Target: a TetR/AcrR family transcriptional regulator from Pseudonocardiaceae.

Target sequence: MSAKQQGLRERTRQAVRAQLMDVAWDLFVRQGYDTTTVDEIAAAVGMSQRSFFRYFASKEDVVLVKFEKVGALLADELAGRPAEEDAWTALRRSFDVIVNATEHDPRYGLALLRITDQSPALRAGRVEQQKQWQDLLSPLVAQRLALPAADHDPRATALTAAALACFSVANGVWLQSDGTESLRRLVDDAMHAVRPGSF

Starting binder sequence: SRERRRARRRAAYRIFKGVRRRVRAGEPRNSKGLKRMVAESAREAGATPEQAAWAEAYVQSLYIQGGDNLDKYLRKAIKELA

Computed backbone of the complex, before any changes:
């Protein structure tokens, strides 16, 4: 197989994967996550159930990959923050990429959080996905603290974990309010409860 | 105000056409790439900083929703803004 043929196959596979995600999401919103089967998702794009599993290990992975994309945006945003911002402020500002998007389209944000909250498998997968966010952000926090690249320094990990916990709690309260509270205010309140007088 | 919202929608329409051109041309869609595409398209459209910020939040939301299907989501948004 030529390098050109291999490149085309990979681009086609990525396009099919993106289509699967889009179709699955539409079905989850319209008819419910728990009631949507892998067979239905596969059929909607004209493939077999076996073919679906070539792209995703599970129905849950279709949802959890959205949080992977969110994590990548957070890491990009944190890395781009002004170098002189203290780590806690930089973390708070990096959350704006999601706060702004969510407040712009709260219906989508509510759907994602509701689906994730209502399924035990998605809640369990979310715990693992949040660890992946921790792993993405902690090195960037360490840079701001001027810490050496030491494997065992808890400070960057602790600040990152605290910020992510604040963000998670704020999203939970926002979900429970059916999106009627200000997510921005809730994130501010949660992070100020941990470090008063910051940002 | 209704005038401010209408102006914002008209600006977003023009911005999104520029962003869609750049997405279809294969420009990077990471956080910096999305911001650059919006900023450049907003400058071409003569948008205010507030309009550019609103369009940025909108594009970020579309990317979170659609991922690699961003072009499809931009096309739908343009149609709704028209």
């Amino acid at each position: 197989m030529s390098a050109k043929q291999q490149g085309l196959r990979e681009r086609t596979r990525q396009a099919v994967r993106a289509q699967l995600m889009d179709v699955a999401w539409d079905l989850f919103v319209r008819q419910g996550y728990d009631t949507t089967t892998v067979d239905e998702i596969a059929a909607a794009v004209g493939m077999s159930q076996r073919s679906f599993f070539r792209y995703f290990a599970s129905k849950e992975d279709v949802v959890l990959v959205k949080f992977e994309k969110v994590g990548a945006l957070l890491a990009d945003e944190l890395a781009g923050r002004p170098a002189e911002e203290d780590a806690w402020t930089a973390l708070r500002r990096s959350f704006d990429v999601i706060v702004n998007a969510t407040e712009h389209d709260p219906r989508y944000g509510l759907a994602l959080l509701r689906i994730t909250d209502q399924s035990p498998a998605l809640r369990a997968g979310r715990v693992e996905q949040q660890k992946q966010w921790q792993d993405l952000l902690s090195p960037l926090v360490a840079q701001r603290l001027a810490l050496p690249a030491a494997d065992h320094d808890p400070r960057a990990t602790a600040l990152t974990a605290a910020a992510l916990a604040c963000f998670s709690v704020a999203n939970g309260v926002w979900l429970q309010s059916d999106g009627t509270e200000s997510l921005r205010r809730l994130v501010d309140d949660a992070m100020h409860a941990v470090r008063p007088g910051s940002f | 105000s209704r005038e401010r919202r209408r102006a914002r929608r008209r600006a977003a329409y023009r911005i999104f056409k520029g962003v869609r051109r750049r997405v279809r041309a294969g420009e990077p869609r990471n956080s910096k790439g999305l911001k650059r595409m919006v900023a450049e398209s907003a400058r071409e459209a003569g948008a205010t900083p507030e309009q550019a910020a609103w369009a940025e939040a909108y594009v970020q939301s579309l990317y979170i929703q659609g991922g690699d299907n961003l072009d499809k989501y931009l096309r739908k948004a343009i149609k709704e803004l028209a």

The structures and the outcomes described here are all computed, not measured: they are predictions from a structural model, likely but unverified.

## Variant 1: Q65N and N69R

Q: The starting design is the first running best. In it, binder Q65, on helix 3, packs against the target's Y108, hydrogen-bonds to D105 and makes a backbone hydrogen bond to K66. Binder N69, in the loop after that helix, packs on the target's A18. Assess whether the Q65N and N69R variant is likely to gain or lose affinity for the target.

A: Likely to lose affinity, so the running best stays as it is. N65 still packs on Y108, but the hydrogen bonds to D105 and K66 are gone. R69 does find a partner, forming a salt bridge with the target's D22. One plausible reason for the loss is that asparagine is shorter than glutamine and reaches D105 less well, though the two substitutions can't be separated here.

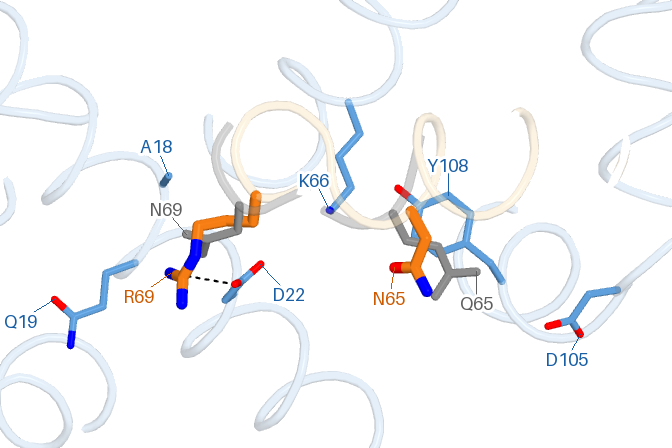
Close-up of Q65N and N69R, with the old side chains in gray, the new ones in orange and the target's residues, including D22, K66, D105 and Y108, in blue. Here and below, any dashes link polar atoms that lie close in one sampled model; some don't hold up in repeat predictions, and the text doesn't count them.

## Variant 2: A57E

Q: Binder A57 sits on helix 3 and packs on the target's N100. Is A57E a gain-of-affinity substitution?

A: No, predicted affinity is about unchanged, and the substitution isn't carried forward. E57 packs on N100 just as the alanine does. The larger, charged side chain finds no oppositely charged partner on the target, which probably explains why it adds nothing.

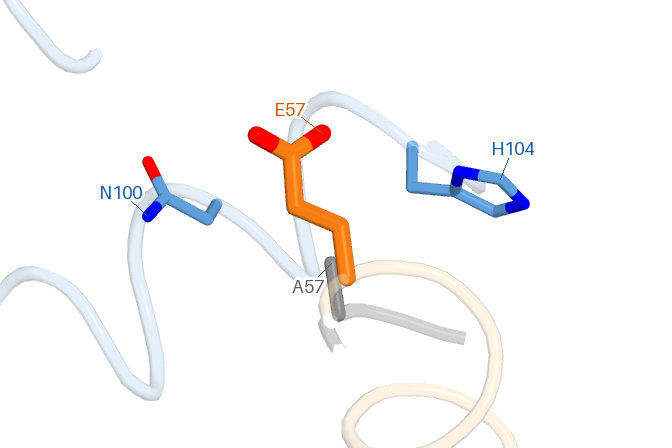
Close-up of A57E beside the target's N100 and H104.

## Variant 3: K32R

Q: Binder K32, on helix 2, carries a positive charge but has no steady contact with the target. Assess whether K32R damages binding to the target.

A: It doesn't; binding is predicted to improve, and K32R joins the running best. R32 now forms a salt bridge with the target's D76, along with a backbone hydrogen bond to the same residue. Nearby, binder N30 comes to pack on D76 and S31 on E77. The likely reason is charge: a positive side chain that was idle now pairs with a negative one.

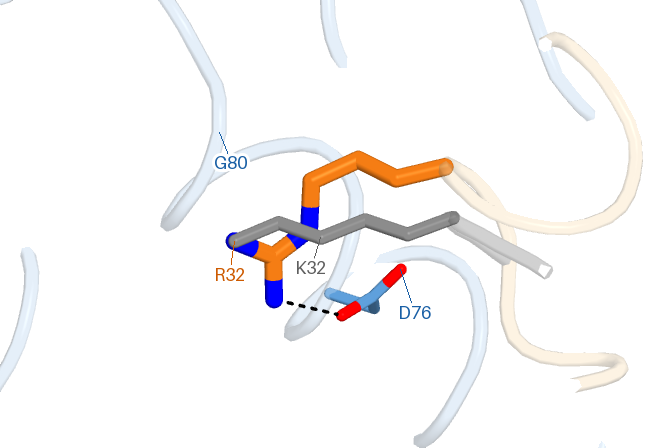
Close-up of K32R beside the target's D76 and G80.

## Variant 4: Q60E and D68H

Q: Binder Q60, on helix 3, packs on the target's V97. Binder D68, in the loop after that helix, only grazes the target's K69. Is the Q60E and D68H pair something I'd regret ordering, binding-wise?

A: Probably; binding is predicted to get worse, and neither substitution is kept. E60 still packs on V97 but now sits near the target's E77, which is also negative. H68 makes only slight contact with Q14, A18 and K69. Elsewhere, R32 loses its salt bridge and backbone hydrogen bond to D76. Repulsion between E60 and E77 is a reasonable suspect, but D68H changes at the same time and may share the blame.

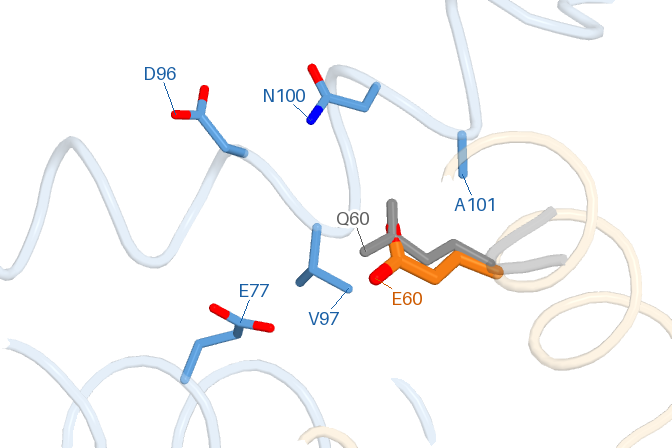
Close-up of Q60E near the target's E77, V97, N100 and A101.

## Variant 5: Q65H

Q: In the running best, binder Q65 on helix 3 packs on the target's Y108. Assess whether the Q65H variant is likely to gain or lose affinity for the target.

A: Likely neither; affinity probably holds, and the running best keeps its glutamine. H65 packs on Y108 too, and binder N69 picks up a hydrogen bond to the backbone of the target's A18. Histidine is both polar and aromatic, so it is probably at ease beside a tyrosine.

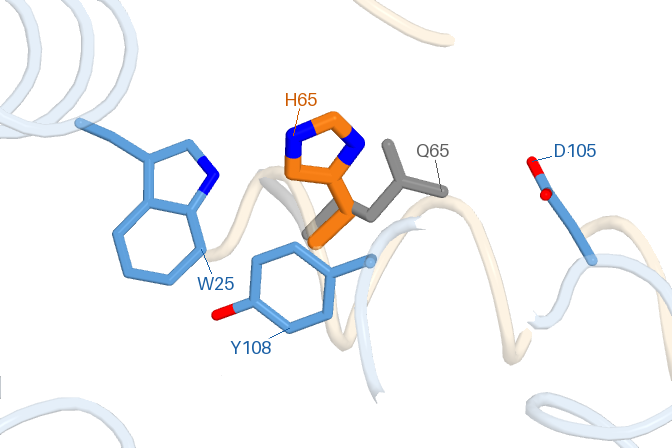
Close-up of Q65H beside the target's W25, D105 and Y108.

## Variant 6: R32Y and I64T

Q: Binder R32, on helix 2, holds the target's D76 through a salt bridge and a backbone hydrogen bond. Binder I64, on helix 3, packs on the target's L73, I98 and Y108. Is R32Y with I64T a gain-of-affinity substitution?

A: No, it is predicted to reduce affinity by a large margin, and both changes are dropped. Y32 has no steady contact with the target, and T64 keeps only a backbone hydrogen bond to Y108. Binder N30 no longer packs on D76, and S31 loses its backbone hydrogen bond there. The pair probably costs both a charge partner and a greasy contact, since tyrosine is uncharged and threonine is smaller and more polar than isoleucine. How the loss divides between them is unknown.

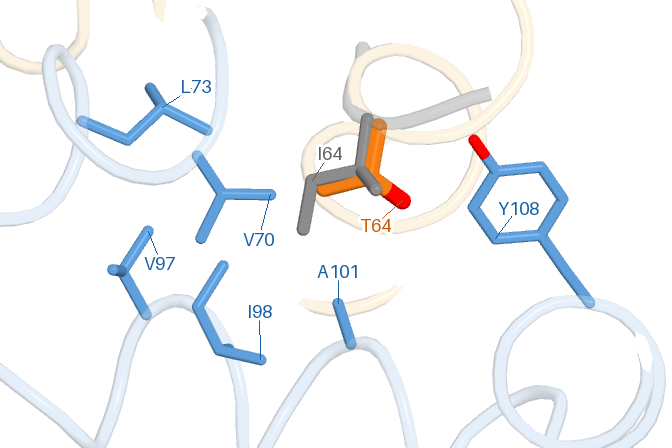
Close-up of I64T beside the target's V70, L73, V97, I98, A101 and Y108.

## Variant 7: Y73H

Q: Binder Y73, on helix 4, hydrogen-bonds to the target's D22 and packs against it. Assess whether Y73H damages binding to the target.

A: It doesn't; binding is predicted to stay stable, and the tyrosine remains in the running best. H73 keeps the hydrogen bond to D22 but gives up the packing. Small shifts follow at binder S31 and I64. Histidine is smaller than tyrosine yet still polar, which fits keeping one contact and losing the other.

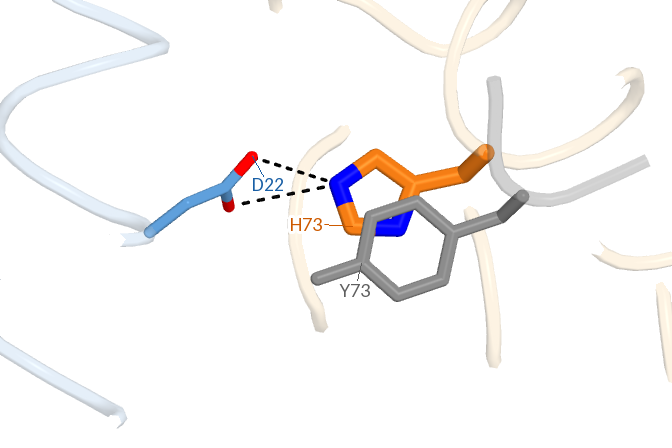
Close-up of Y73H beside the target's D22.

## Variant 8: Y73F

Q: The same tyrosine, with the same two contacts to the target's D22, now loses its hydroxyl instead. Is Y73F something I'd regret ordering, binding-wise?

A: Not really; predicted binding is about unchanged, and the running best stands. F73 does the reverse of histidine: it keeps the packing on D22 and loses the hydrogen bond, as expected for a side chain with no polar group. Taken with Y73H, this suggests that neither contact is indispensable on its own.

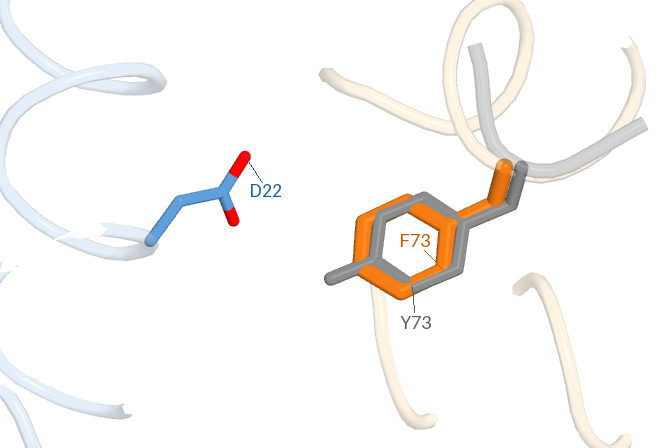
Close-up of Y73F beside the target's D22.

## Variant 9: N30L and Y73F

Q: Binder N30, in the loop before helix 2, packs on the target's D76. Y73F returns here alongside N30L, with Y73 starting from its hydrogen bond and packing on D22. Assess whether the N30L and Y73F variant is likely to gain or lose affinity for the target.

A: Likely to lose affinity, and heavily, so neither substitution is kept. The whole binder shifts in the model. L30 packs on the target's L73, F73 moves over to H104 and D105, and binder S31 loses its contacts with D76. Because Y73F alone is predicted to be harmless, suspicion falls on N30L, or on the combination. Leucine can't offer D76 the polar company that asparagine can.

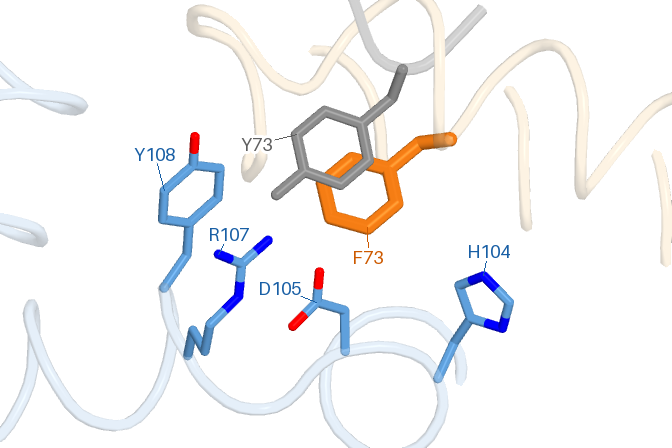
Close-up of Y73F, with the old binder laid onto the new pose, near the target's H104, D105, R107 and Y108.

## Variant 10: S31D and I64T

Q: Binder S31, at the start of helix 2, packs on the target's D76 and E77, hydrogen-bonds to E77 and makes a backbone hydrogen bond to D76. Binder I64 packs on L73, I98 and Y108. Is S31D with I64T a gain-of-affinity substitution?

A: No, it is predicted to reduce affinity sharply, and the running best is unchanged. The model doesn't settle on an arrangement firm enough to read contacts from. A likely contributor is charge, since S31D puts a negative side chain where the target already has D76 and E77. I64T also removes greasy surface, and nothing here separates the two.

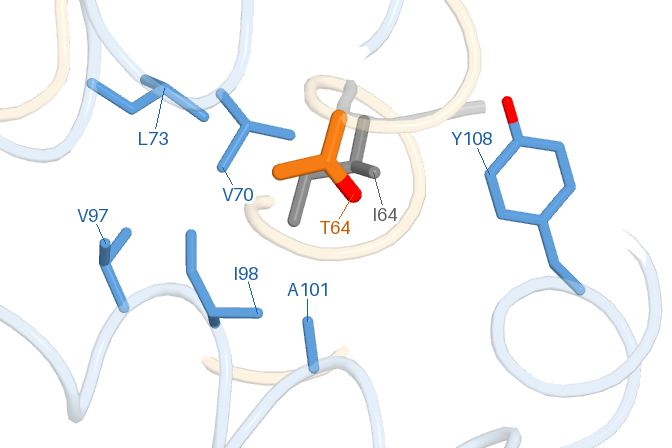
Close-up of I64T, with the variant laid onto the earlier design's pose, near the target's V70, L73, V97, I98, A101 and Y108.

## Variant 11: W54Y and K72E

Q: Binder W54, on helix 3, packs on the target's H104. Binder K72, on helix 4, forms a salt bridge with the target's D22. Assess whether W54Y with K72E damages binding to the target.

A: It doesn't; binding is predicted to improve, and both substitutions enter the running best. Y54 packs on H104 as the tryptophan did, one aromatic side chain replacing another. E72 gives up the salt bridge and packs on A15 and A18 instead. Binder Y63 gains packing on K69, and I64 trades Y108 for V70. The contacts don't clearly explain the gain, and neither substitution can claim it alone.

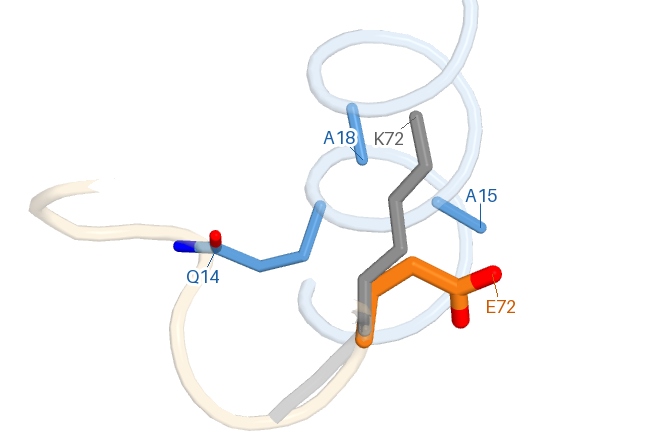
Close-up of K72E, with the old binder laid onto the new pose, near the target's Q14, A15 and A18.

## Variant 12: S31W and I64L

Q: In the running best, binder S31 now packs on the target's L73, D76 and E77, hydrogen-bonds to E77 and makes a backbone hydrogen bond to D76. Binder I64 packs on V70 and L73. Is S31W with I64L something I'd regret ordering, binding-wise?

A: Probably; binding is predicted to get worse, and both changes are set aside. W31 packs on L73 and V97 but loses every contact with D76 and E77, and binder N30 leaves D76 too. L64 packs on L73, I98 and Y108, with a backbone hydrogen bond to Y108. The bulky, mostly nonpolar tryptophan probably suits this acidic patch less well than serine, though I64L may also contribute.

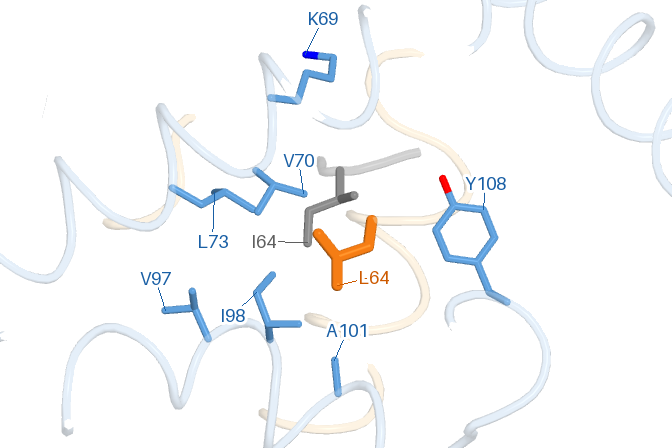
Close-up of I64L beside the target's K69, V70, L73, V97, I98, A101 and Y108.

## Variant 13: K76R

Q: Binder K76, on helix 4, forms a salt bridge with the target's D22. Assess whether the K76R variant is likely to gain or lose affinity for the target.

A: Likely neither; affinity probably holds, and the lysine stays in the running best. R76 makes the same salt bridge with D22. Both side chains are long and positively charged, so the exchange probably changes little.

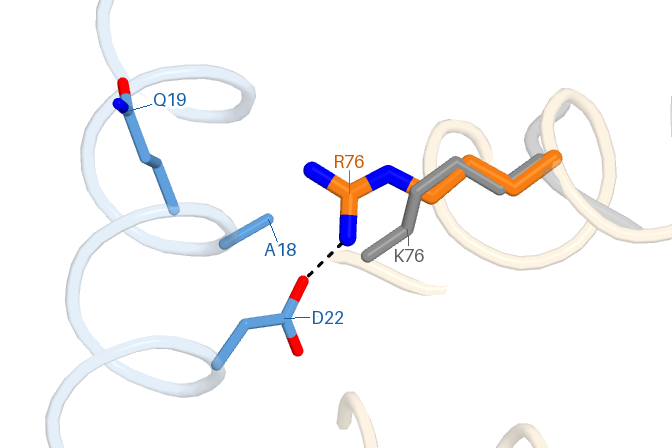
Close-up of K76R beside the target's A18, Q19 and D22.

## Variant 14: L34K and I64L

Q: Binder L34, on helix 2, has only a marginal contact with the target's L73. Binder I64 packs on V70 and L73. Is L34K with I64L a gain-of-affinity substitution?

A: No, it is predicted to reduce affinity, so the running best stands. K34 still has only a marginal contact with L73. L64 packs on L73 and I98 and makes a backbone hydrogen bond to Y108, while binder Q65 loses its own backbone hydrogen bond to K66. L34K offers a charge to a greasy neighbor, which is rarely useful, but I64L is present as well, so the cause stays open.

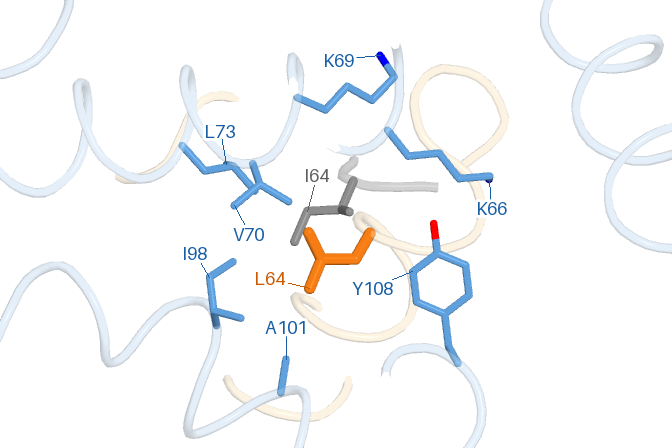
Close-up of I64L beside the target's K66, K69, V70, L73, I98, A101 and Y108.

## Variant 15: Q65H and N69E

Q: Binder Q65 packs on the target's Y108, hydrogen-bonds to D105 and makes a backbone hydrogen bond to K66. Binder N69, in the loop, packs on R17 and A18. Assess whether Q65H with N69E damages binding to the target.

A: It doesn't; binding is predicted to be stable, and neither substitution is carried forward. H65 packs on W25 and Y108 and hydrogen-bonds to D22, K66 and Y108, while its backbone bond to K66 remains. E69 forms a salt bridge with R17 and adds packing on Q14. Opposite charges account for the new salt bridge, but not for why so many added contacts bring no predicted gain.

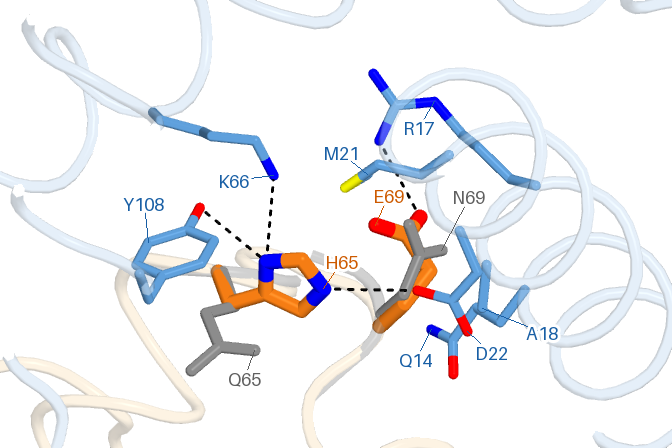
Close-up of Q65H and N69E beside the target's Q14, R17, A18, M21, D22, K66 and Y108.

## Variant 16: R32Y and Q65W

Q: Binder R32 forms a salt bridge and a backbone hydrogen bond with the target's D76, and packs on D76 and G80. Binder Q65 has its contacts with K66, D105 and Y108. Is R32Y with Q65W something I'd regret ordering, binding-wise?

A: Probably; binding is predicted to get much worse, and the running best is untouched. Y32 hydrogen-bonds to the backbone of G80 and packs there, but the salt bridge with D76 is gone. W65 packs on W25, K66 and Y108 and loses the hydrogen bond to D105. Losing the positive charge opposite D76 is the likelier reason, though Q65W could add to the damage.

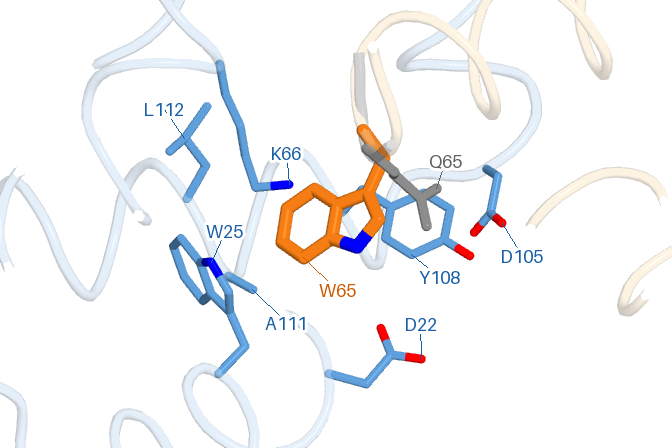
Close-up of Q65W beside the target's W25, K66, D105, Y108, A111 and L112.

## Variant 17: N69D

Q: Binder N69, in the loop between helices 3 and 4, packs on the target's R17 and A18. Assess whether the N69D variant is likely to gain or lose affinity for the target.

A: Likely to gain affinity, and N69D joins the running best. D69 keeps the packing on R17 and A18, adds Q14 and forms a salt bridge with R17. Opposite charge is the probable reason. It can't be the whole story, because N69E makes the same kind of salt bridge, alongside Q65H, without a predicted gain.

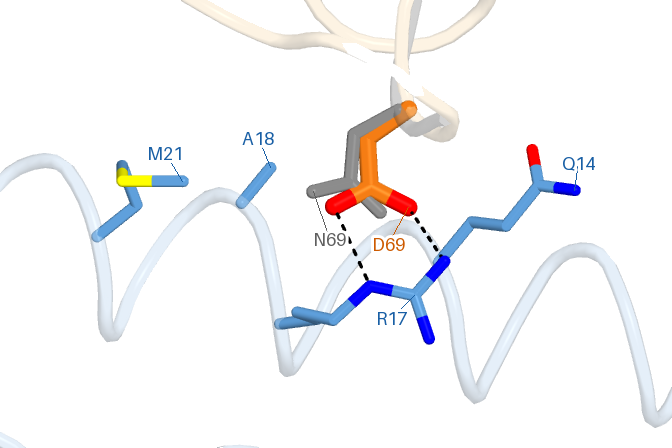
Close-up of N69D beside the target's Q14, R17, A18 and M21.

## Variant 18: E72P

Q: Binder E72, on helix 4, packs on the target's A15 and A18. Is E72P a gain-of-affinity substitution?

A: No, it is predicted to reduce affinity, and the glutamate stays. P72 packs on Q14 and A18, so the local contacts change little. The clearer losses are farther off, where binder N30 lets go of D76 and S31 loses its backbone hydrogen bond to it. The contacts don't show how one leads to the other.

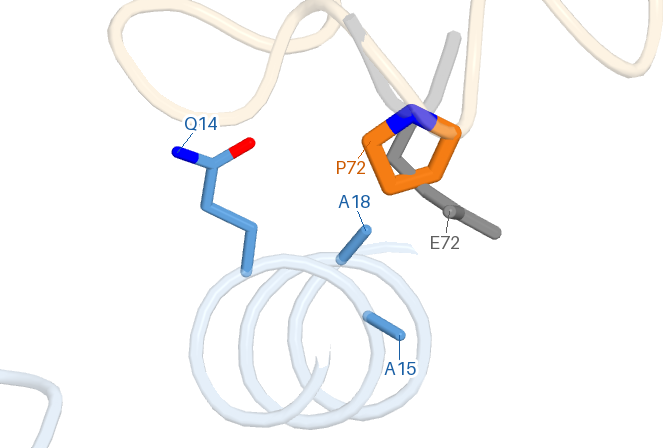
Close-up of E72P beside the target's Q14, A15 and A18.

## The final design

Q: Which design finishes as the overall best?

A: The one carrying K32R, W54Y, K72E and N69D. It is predicted to bind far better than the starting design.

Final binder sequence: SRERRRARRRAAYRIFKGVRRRVRAGEPRNSRGLKRMVAESAREAGATPEQAAYAEAYVQSLYIQGGDDLDEYLRKAIKELA

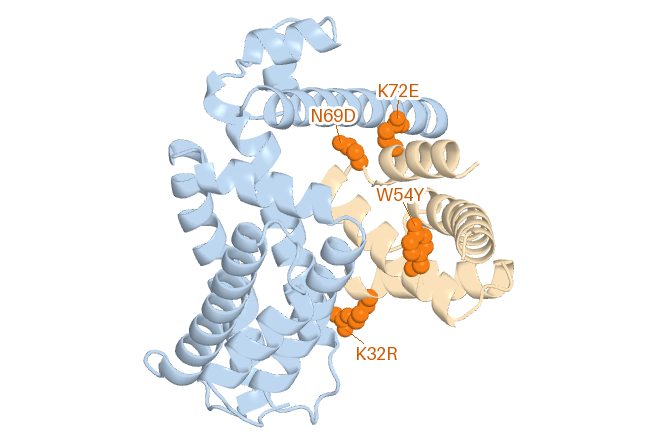
The whole final complex, with the target in pale blue, the binder in pale orange and the side chains that differ from the start shown as orange spheres.

## What this target wants from a binder

Q: Which binder positions carry the interface, and what should each one hold?

A: The predictions favor a positive side chain facing the target's acidic D76 and E77. R32 pairs with D76 and K35 with E77, and K32R is a predicted gain on its own. Both variants with tyrosine at 32 fare far worse, though each has a second substitution. Beside R32, small polar N30 and S31 look best left alone.

On helix 3, I64 fills a greasy patch around V70 and L73. Threonine and leucine there both go with predicted losses, but never alone. Y54 keeps an aromatic side chain on H104. Position 65 tolerates glutamine or histidine.

Toward helix 4, D69 answers the positive R17, and K76 or R76 answers D22. Position 73 is forgiving, and E72 is preferable to proline.

Q: What is best avoided?

A: The predictions count against negative charge near D76 and E77, as with S31D and Q60E, and against bulky or greasy side chains at 30 and 31. These warnings come from paired substitutions, so they are leanings rather than rules. New contacts alone are no guarantee either: several variants gain them without any predicted improvement.